Mutational analysis of a minibinder against a Planctomycetaceae cupin domain protein

The target was a cupin domain protein from Planctomycetaceae.

Target sequence: MSIPHSQPGELVNVQPLGDALTSQKTYTISKTDDLELIRLILPAGKIIPTHRTPGQITVQCIEGQVLFSTMGQELNLEAGQLLFLLPGVPHSVQAVTDSSLLLTLVLQHK

Starting binder sequence: SSVKEVYLKMKELMKSTDNFYELIEAMYELIEEFIENNEVSEEELEELEDFFYEVLDLYRRERYKKDQ

Predicted starting complex, target first:
């Protein structure tokens, strides 16, 4: 693990990784009791198979293009676009080109 | 069986990954490696898929407690 979690109030650079994308792996930006911030790194052709998250999730495409499948639809999510899902909604992701996404996962408490 | 060994490795991955998506990626790679190196029946593929989702559910429960 080479990337420490960011602290509250600290600026986080989420600009495109560009040429560095394929030498990077998915990592946690930060996590609190209430949310997780994740940078998802998807070289072209990579698939995140169907799954669901415990809370709401926002998915912002920072660079590249992915096919985002959810609720019986296949959406073309490109750089500069974002979507969000309610808790427990199944979804999958397939990178069409080298892509990275910014994920915010809202955590549910007991 | 060798499918059971994959399941045990998935459970180990729960401890060494930092978020849901790292776990998903690691388990998917583990399944792909297993399929590449073994003759895998249709029944074994279904078992691997069941284990995949079981481990994700365990991770969710351990990471969060759901309010009733």
């Amino acid at each position: 693990m080479s990337i420490p979690h960011s602290q509250p109030g600290e600026l986080v650079n989420v600009q495109p990784l560009g040429d560095a994308l394929t030498s990077q792996k998915t990592y946690t930006i930060s996590k609190t009791d209430d949310l997780e911030l994740i940078r998802l790194i998807l070289p072209a052709g990579k698939i995140i198979p169907t799954h669901r998250t415990p809370g709401q999730i926002t998915v912002q495409c920072i660079e590249g293009q992915v096919l985002f499948s959810t609720m019986g639809q296949e959406l073309n999510l490109e750089a500069g676009q974002l979507l969000f899902l309610l808790p427990g909604v199944p979804h999958s992701v397939q990178a069409v080109t080298d892509s990275s996404l910014l994920l915010t996962l809202v955590l549910q408490h007991k | 069986s060798s499918v059971k060994e994959v399941y045990l490795k998935m459970k180990e991955l729960m401890k060494s990954t930092d978020n849901f998506y790292e776990l998903i990626e690691a388990m998917y790679e583990l399944i792909e490696e297993f399929i590449e190196n073994n003759e895998v029946s249709e029944e074994e593929l279904e078992e691997l898929e069941d284990f995949f989702y079981e481990v994700l559910d365990l991770y969710r429960r351990e990471r969060y407690k759901k309010d009733q």

All structures and outcomes described here were computed rather than measured, and real binding may differ.

For the binder variant Asn19Lys/Ile24Thr, predicted affinity fell far below that of the starting design, which remained the baseline. The binder's loop residue Asn19 had hydrogen-bonded to target Thr28 and rested against target Ile38, while Ile24 on helix 2 had packed against target Ile48, Pro49 and His51. The variant could not be placed reliably, and the loss could not be traced to either site.

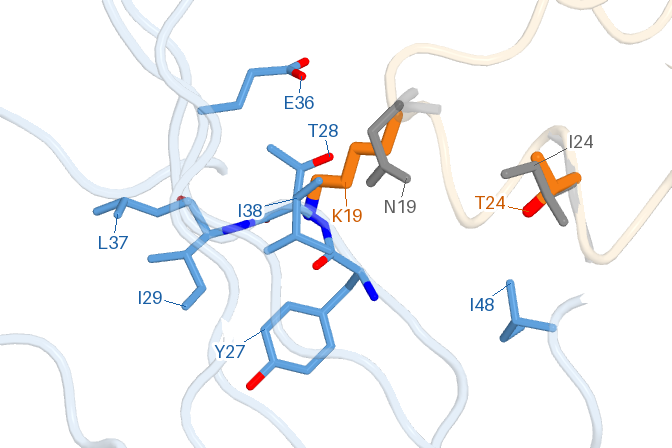
Asn19Lys/Ile24Thr laid onto the baseline pose, with old side chains in gray, new ones in orange and target residues, including Thr28, Ile38 and Ile48, in blue. In every panel, a dashed line is a polar contact in that particular model; some don't hold up in repeat predictions, and the text doesn't count them.

With Ile24Gly/Glu25Lys, the binder was predicted to bind much less strongly, and no dependable pose emerged. Glycine removed the hydrophobic side chain at position 24. Binder Glu25 had formed a hydrogen bond with target Thr26 and a salt bridge with target Lys46, which a lysine would probably repel. Either change could have caused the decline, and neither was kept.

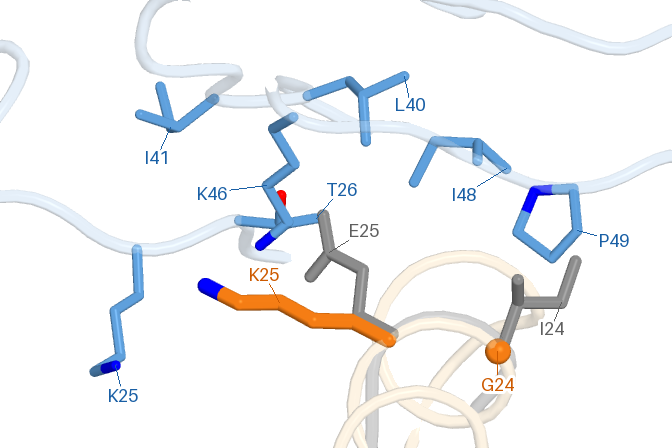
Ile24Gly/Glu25Lys laid onto the baseline pose near target Thr26, Lys46, Ile48 and Pro49.

The interface of Asn19Leu/Tyr53His was predicted to be worse than that of the baseline, and the pair was dropped. Leucine could not supply asparagine's side-chain hydrogen bond to target Thr28, and histidine may have been too short to reach the backbone of target Thr50, as Tyr53 on binder helix 3 had. The pose was too uncertain to confirm either explanation.

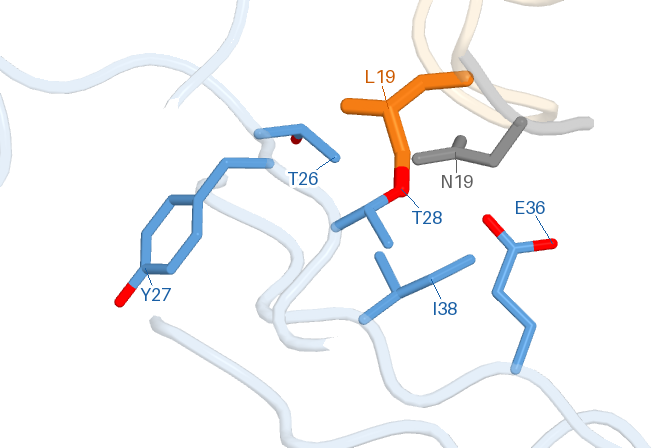
Asn19Leu beside target Thr28, Glu36 and Ile38.

Under Glu29Ala/Arg60His, the target was expected to be held about equally tightly, and the baseline was kept. Binder Glu29 had only grazed target Lys46. His60 retained arginine's contact with target Pro54 and added target Leu107. The pose shifted, however, and new contacts from binder Tyr21, Tyr28 and Tyr53 were perhaps offset by the loss of hydrogen bonds from binder Asp18 and Asn19.

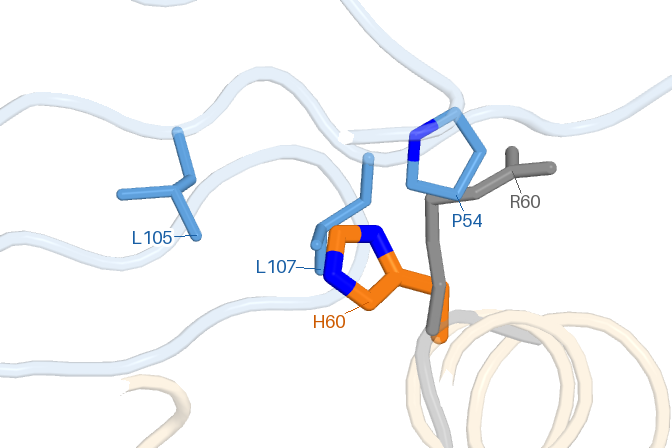
Arg60His near target Pro54, Leu105 and Leu107, with the old binder laid onto the new pose.

For Tyr21Leu/Lys65Met, predicted affinity held roughly steady, and neither mutation was retained. Binder Tyr21 had packed extensively, against target Leu40, Ile48, Ile57 and Leu103 among others, and had hydrogen-bonded to target His51 and His91. Leucine touched only target Ile38, Leu40 and Leu103, and Met65 made no lasting contact. The binder repositioned, and new bonds to target Lys31 and Glu36 may have compensated.

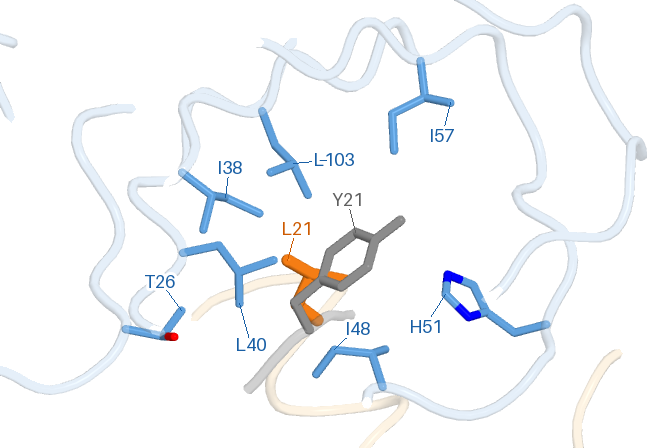
Tyr21Leu among target Ile38, Leu40, His51 and Leu103.

Carrying Asn19Arg/Tyr28Asn, the binder was predicted to bind less strongly, so the baseline was unchanged. A long, charged side chain replaced the compact amide that had bonded to target Thr28, and binder position 28 lost the aromatic ring that had lain against target Pro49. Without a reliable pose, both remained only possible causes.

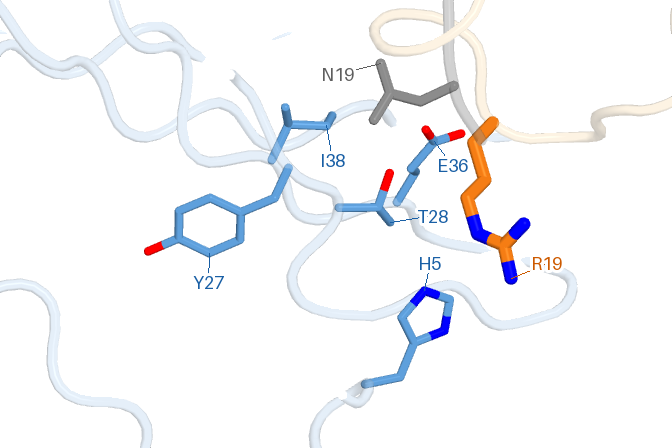
Asn19Arg near target His5, Thr28, Glu36 and Ile38.

The modelled interface of Ile24Leu/Asp67Thr was about equal to that of the baseline, which was kept. Binder Leu24 retained only the contact with target His51, and Thr67 lost the packing against target Lys110. In a shifted pose, binder Tyr21 left target His51, while new hydrogen bonds to target Thr28 and Thr50 may have made up the difference.

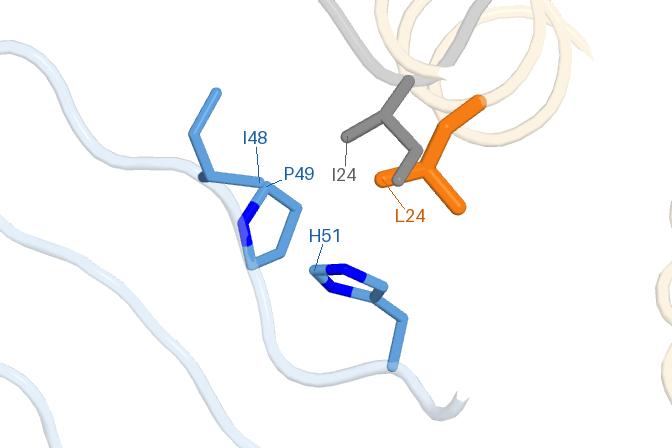
Ile24Leu beside target Ile48, Pro49 and His51.

Under Asn19Met/Glu22Met, the target was expected to be held far more weakly, and the design was set aside. Methionine probably could not replace the hydrogen bond from binder Asn19 to target Thr28, and the packing of binder Glu22 against target Thr26 may also have been disturbed. The variant's placement was unresolved.

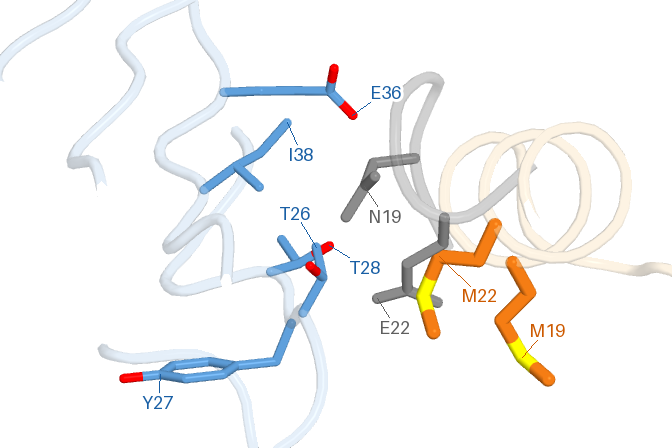
Asn19Met/Glu22Met laid onto the baseline pose near target Thr26, Thr28 and Ile38.

For Asp18Glu/Arg60Trp, predicted affinity improved greatly, and this design became the baseline. Binder Arg60 had packed against target Pro54 alone, whereas Trp60 covered target Thr53, Pro54, Leu105 and Leu107. Position 18 exchanged hydrogen bonds to target His5 and Thr28 for one from its backbone to target Lys31. Burial of a mostly hydrophobic patch by the broad indole ring was a plausible explanation, although neither mutation was tested alone.

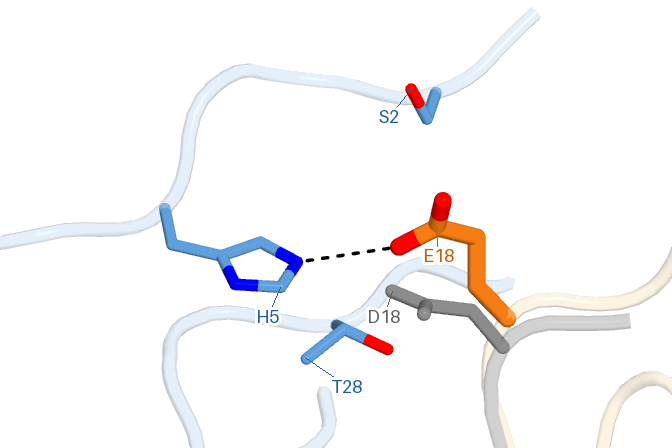
Asp18Glu near target Ser2, His5 and Thr28.

With Glu25Asp/Lys66Asn, the binder was predicted to bind less strongly, and neither mutation was kept. Asp25 preserved the salt bridge to target Lys46 but lost the hydrogen bond to target Thr26 and the packing against target Thr26, Lys46 and Ile48. Asn66 only brushed target His109. This suggested that length mattered at position 25, and that charge alone was insufficient.

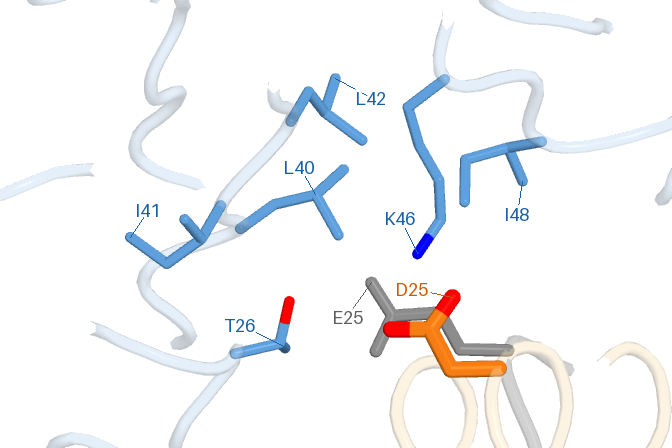
Glu25Asp beside target Thr26, Lys46 and Ile48.

The predicted interface of Met27Ala/Lys65Gly was better than that of the baseline, and both mutations were carried forward. Neither binder position touched the target consistently before or after, so the contacts did not explain the gain.

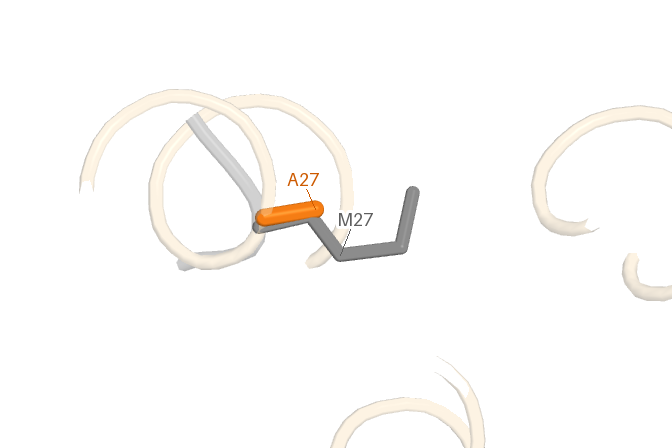
Met27Ala, with no target residue close enough to be drawn.

Under Lys4Glu/Glu25Leu, the target was expected to be held about as tightly, and the baseline stood. Binder position 4 lay outside the interface. Leu25 gave up the hydrogen bond and salt bridge but packed against target Leu42, Lys46 and Ile48, so hydrophobic contact appeared able to replace the polar interactions.

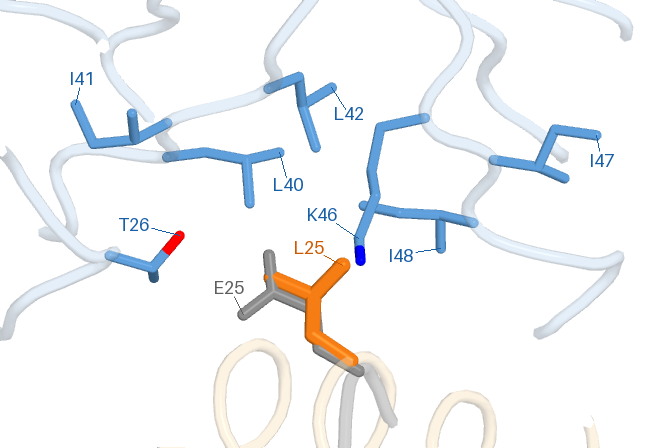
Glu25Leu among target Thr26, Leu42, Lys46 and Ile48.

For Glu29Asp/Val40Ala, computed affinity was essentially unchanged, and the pair was not adopted. Binder Asp29 gained a salt bridge to target Lys46 as binder Glu25 lost its own, so the lysine apparently traded one partner for another. Ala40 made no stable contact, and new interactions between binder Tyr64 and target Lys31 brought no evident net benefit.

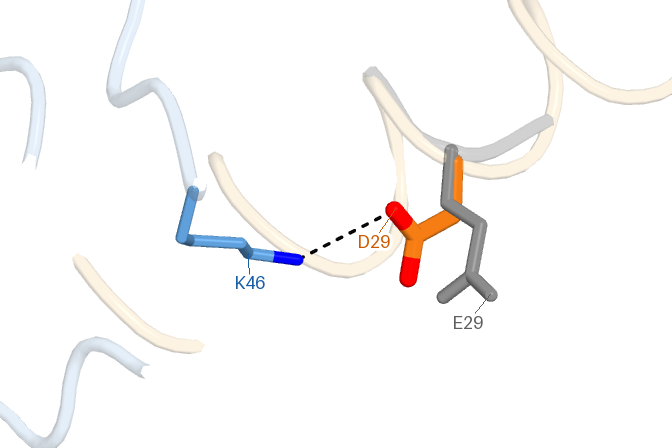
Glu29Asp beside target Lys46.

Carrying Glu25Arg/Tyr53Phe, the binder was predicted to bind less strongly, and the baseline was retained. Arg25 packed against the same residues as leucine had, but placed a positive charge near target Lys46. Phe53 still lay against target Thr50 but lacked the hydroxyl needed to bond to its backbone. Both changes may have contributed, despite contacts gained by binder Glu18 and Tyr64.

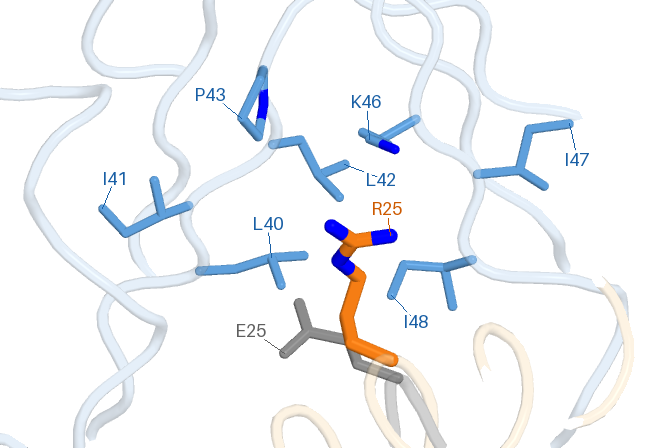
Glu25Arg near target Leu42, Lys46 and Ile48.

The modelled interface of Glu18Gly/Asn19Asp was far worse than that of the baseline, which stood. In this baseline, binder Glu18 had hydrogen-bonded to target His5 and packed against target Thr28, whereas glycine offered only a backbone bond to the latter. Asp19 preserved the contacts with target Thr28 and Ile38 but brought a negative charge close to target Glu36. Repulsion, the lost side chain and a more flexible loop were all possible causes.

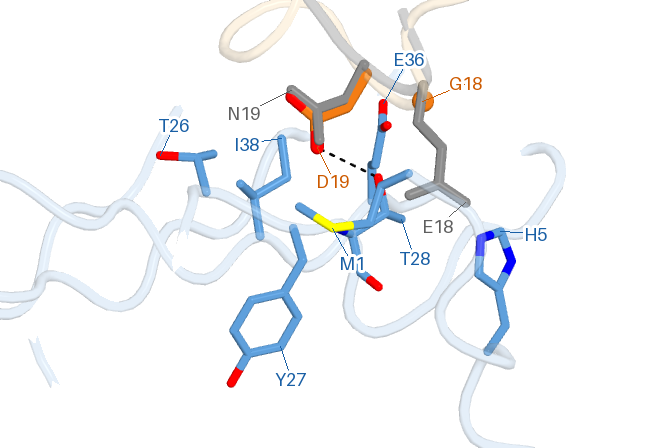
Glu18Gly/Asn19Asp near target His5, Thr28, Glu36 and Ile38.

Under Leu13Asp/Lys66Val, the target was expected to be held more tightly, and this design became the baseline. Binder position 13 made no lasting contact in either form. Val66, unlike the lysine, packed against target Pro54, possibly extending the hydrophobic contact around binder Trp60. Binder Tyr64 also gained a hydrogen bond to target Lys31, while binder Glu22 lost its contact with target Thr26. The two mutations were not tested separately.

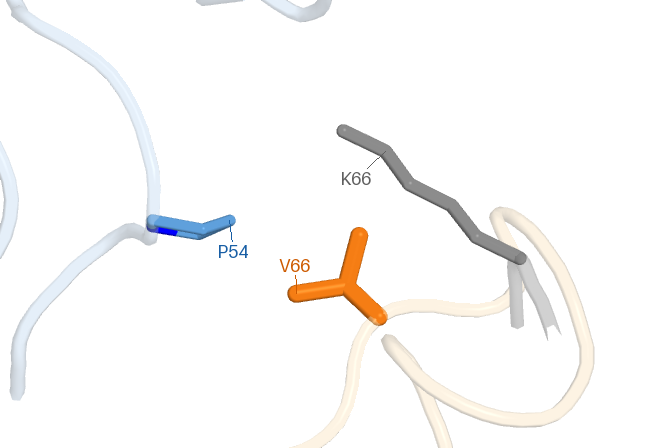
Lys66Val beside target Pro54, with the old binder laid onto the new pose.

This design was the best overall, combining Leu13Asp/Asp18Glu/Met27Ala/Arg60Trp/Lys65Gly/Lys66Val. Its interface was modelled with confidence and predicted to be far better than that of the starting design.

Final binder sequence: SSVKEVYLKMKEDMKSTENFYELIEAAYELIEEFIENNEVSEEELEELEDFFYEVLDLYWRERYGVDQ

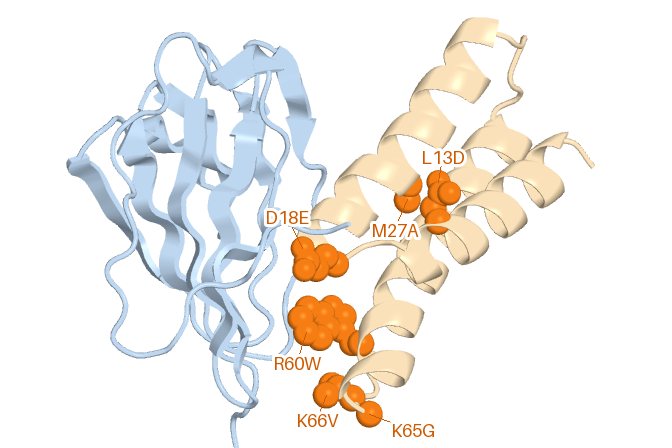
The whole final complex, with the target in pale blue, the binder in pale orange and side chains that differ from the start as orange spheres.

The predictions favored a binder that combined hydrophobic packing with well-placed hydrogen bonds, although the pairing of mutations left each preference an inference. On binder helix 2, Tyr21 made the broadest contact, and Ile24 and Tyr28 lay against target Pro49. Leucine was tolerated at 21 or 24 with a shift in pose, whereas threonine or glycine at 24 accompanied large predicted losses. Position 25 suited glutamate or leucine, but not the shorter aspartate or a positive charge near target Lys46.

Elsewhere, the predictions favored a large aromatic residue at binder position 60 over target Pro54 and Leu107, a small hydrophobic residue at 66, and a tyrosine at 53 bonded to the backbone of target Thr50. In the binder loop facing target Thr28, they favored glutamate over glycine at 18 and, most consistently, a compact neutral amide at 19: every design that replaced Asn19, whether with a charged or a hydrophobic residue, was predicted to bind more weakly.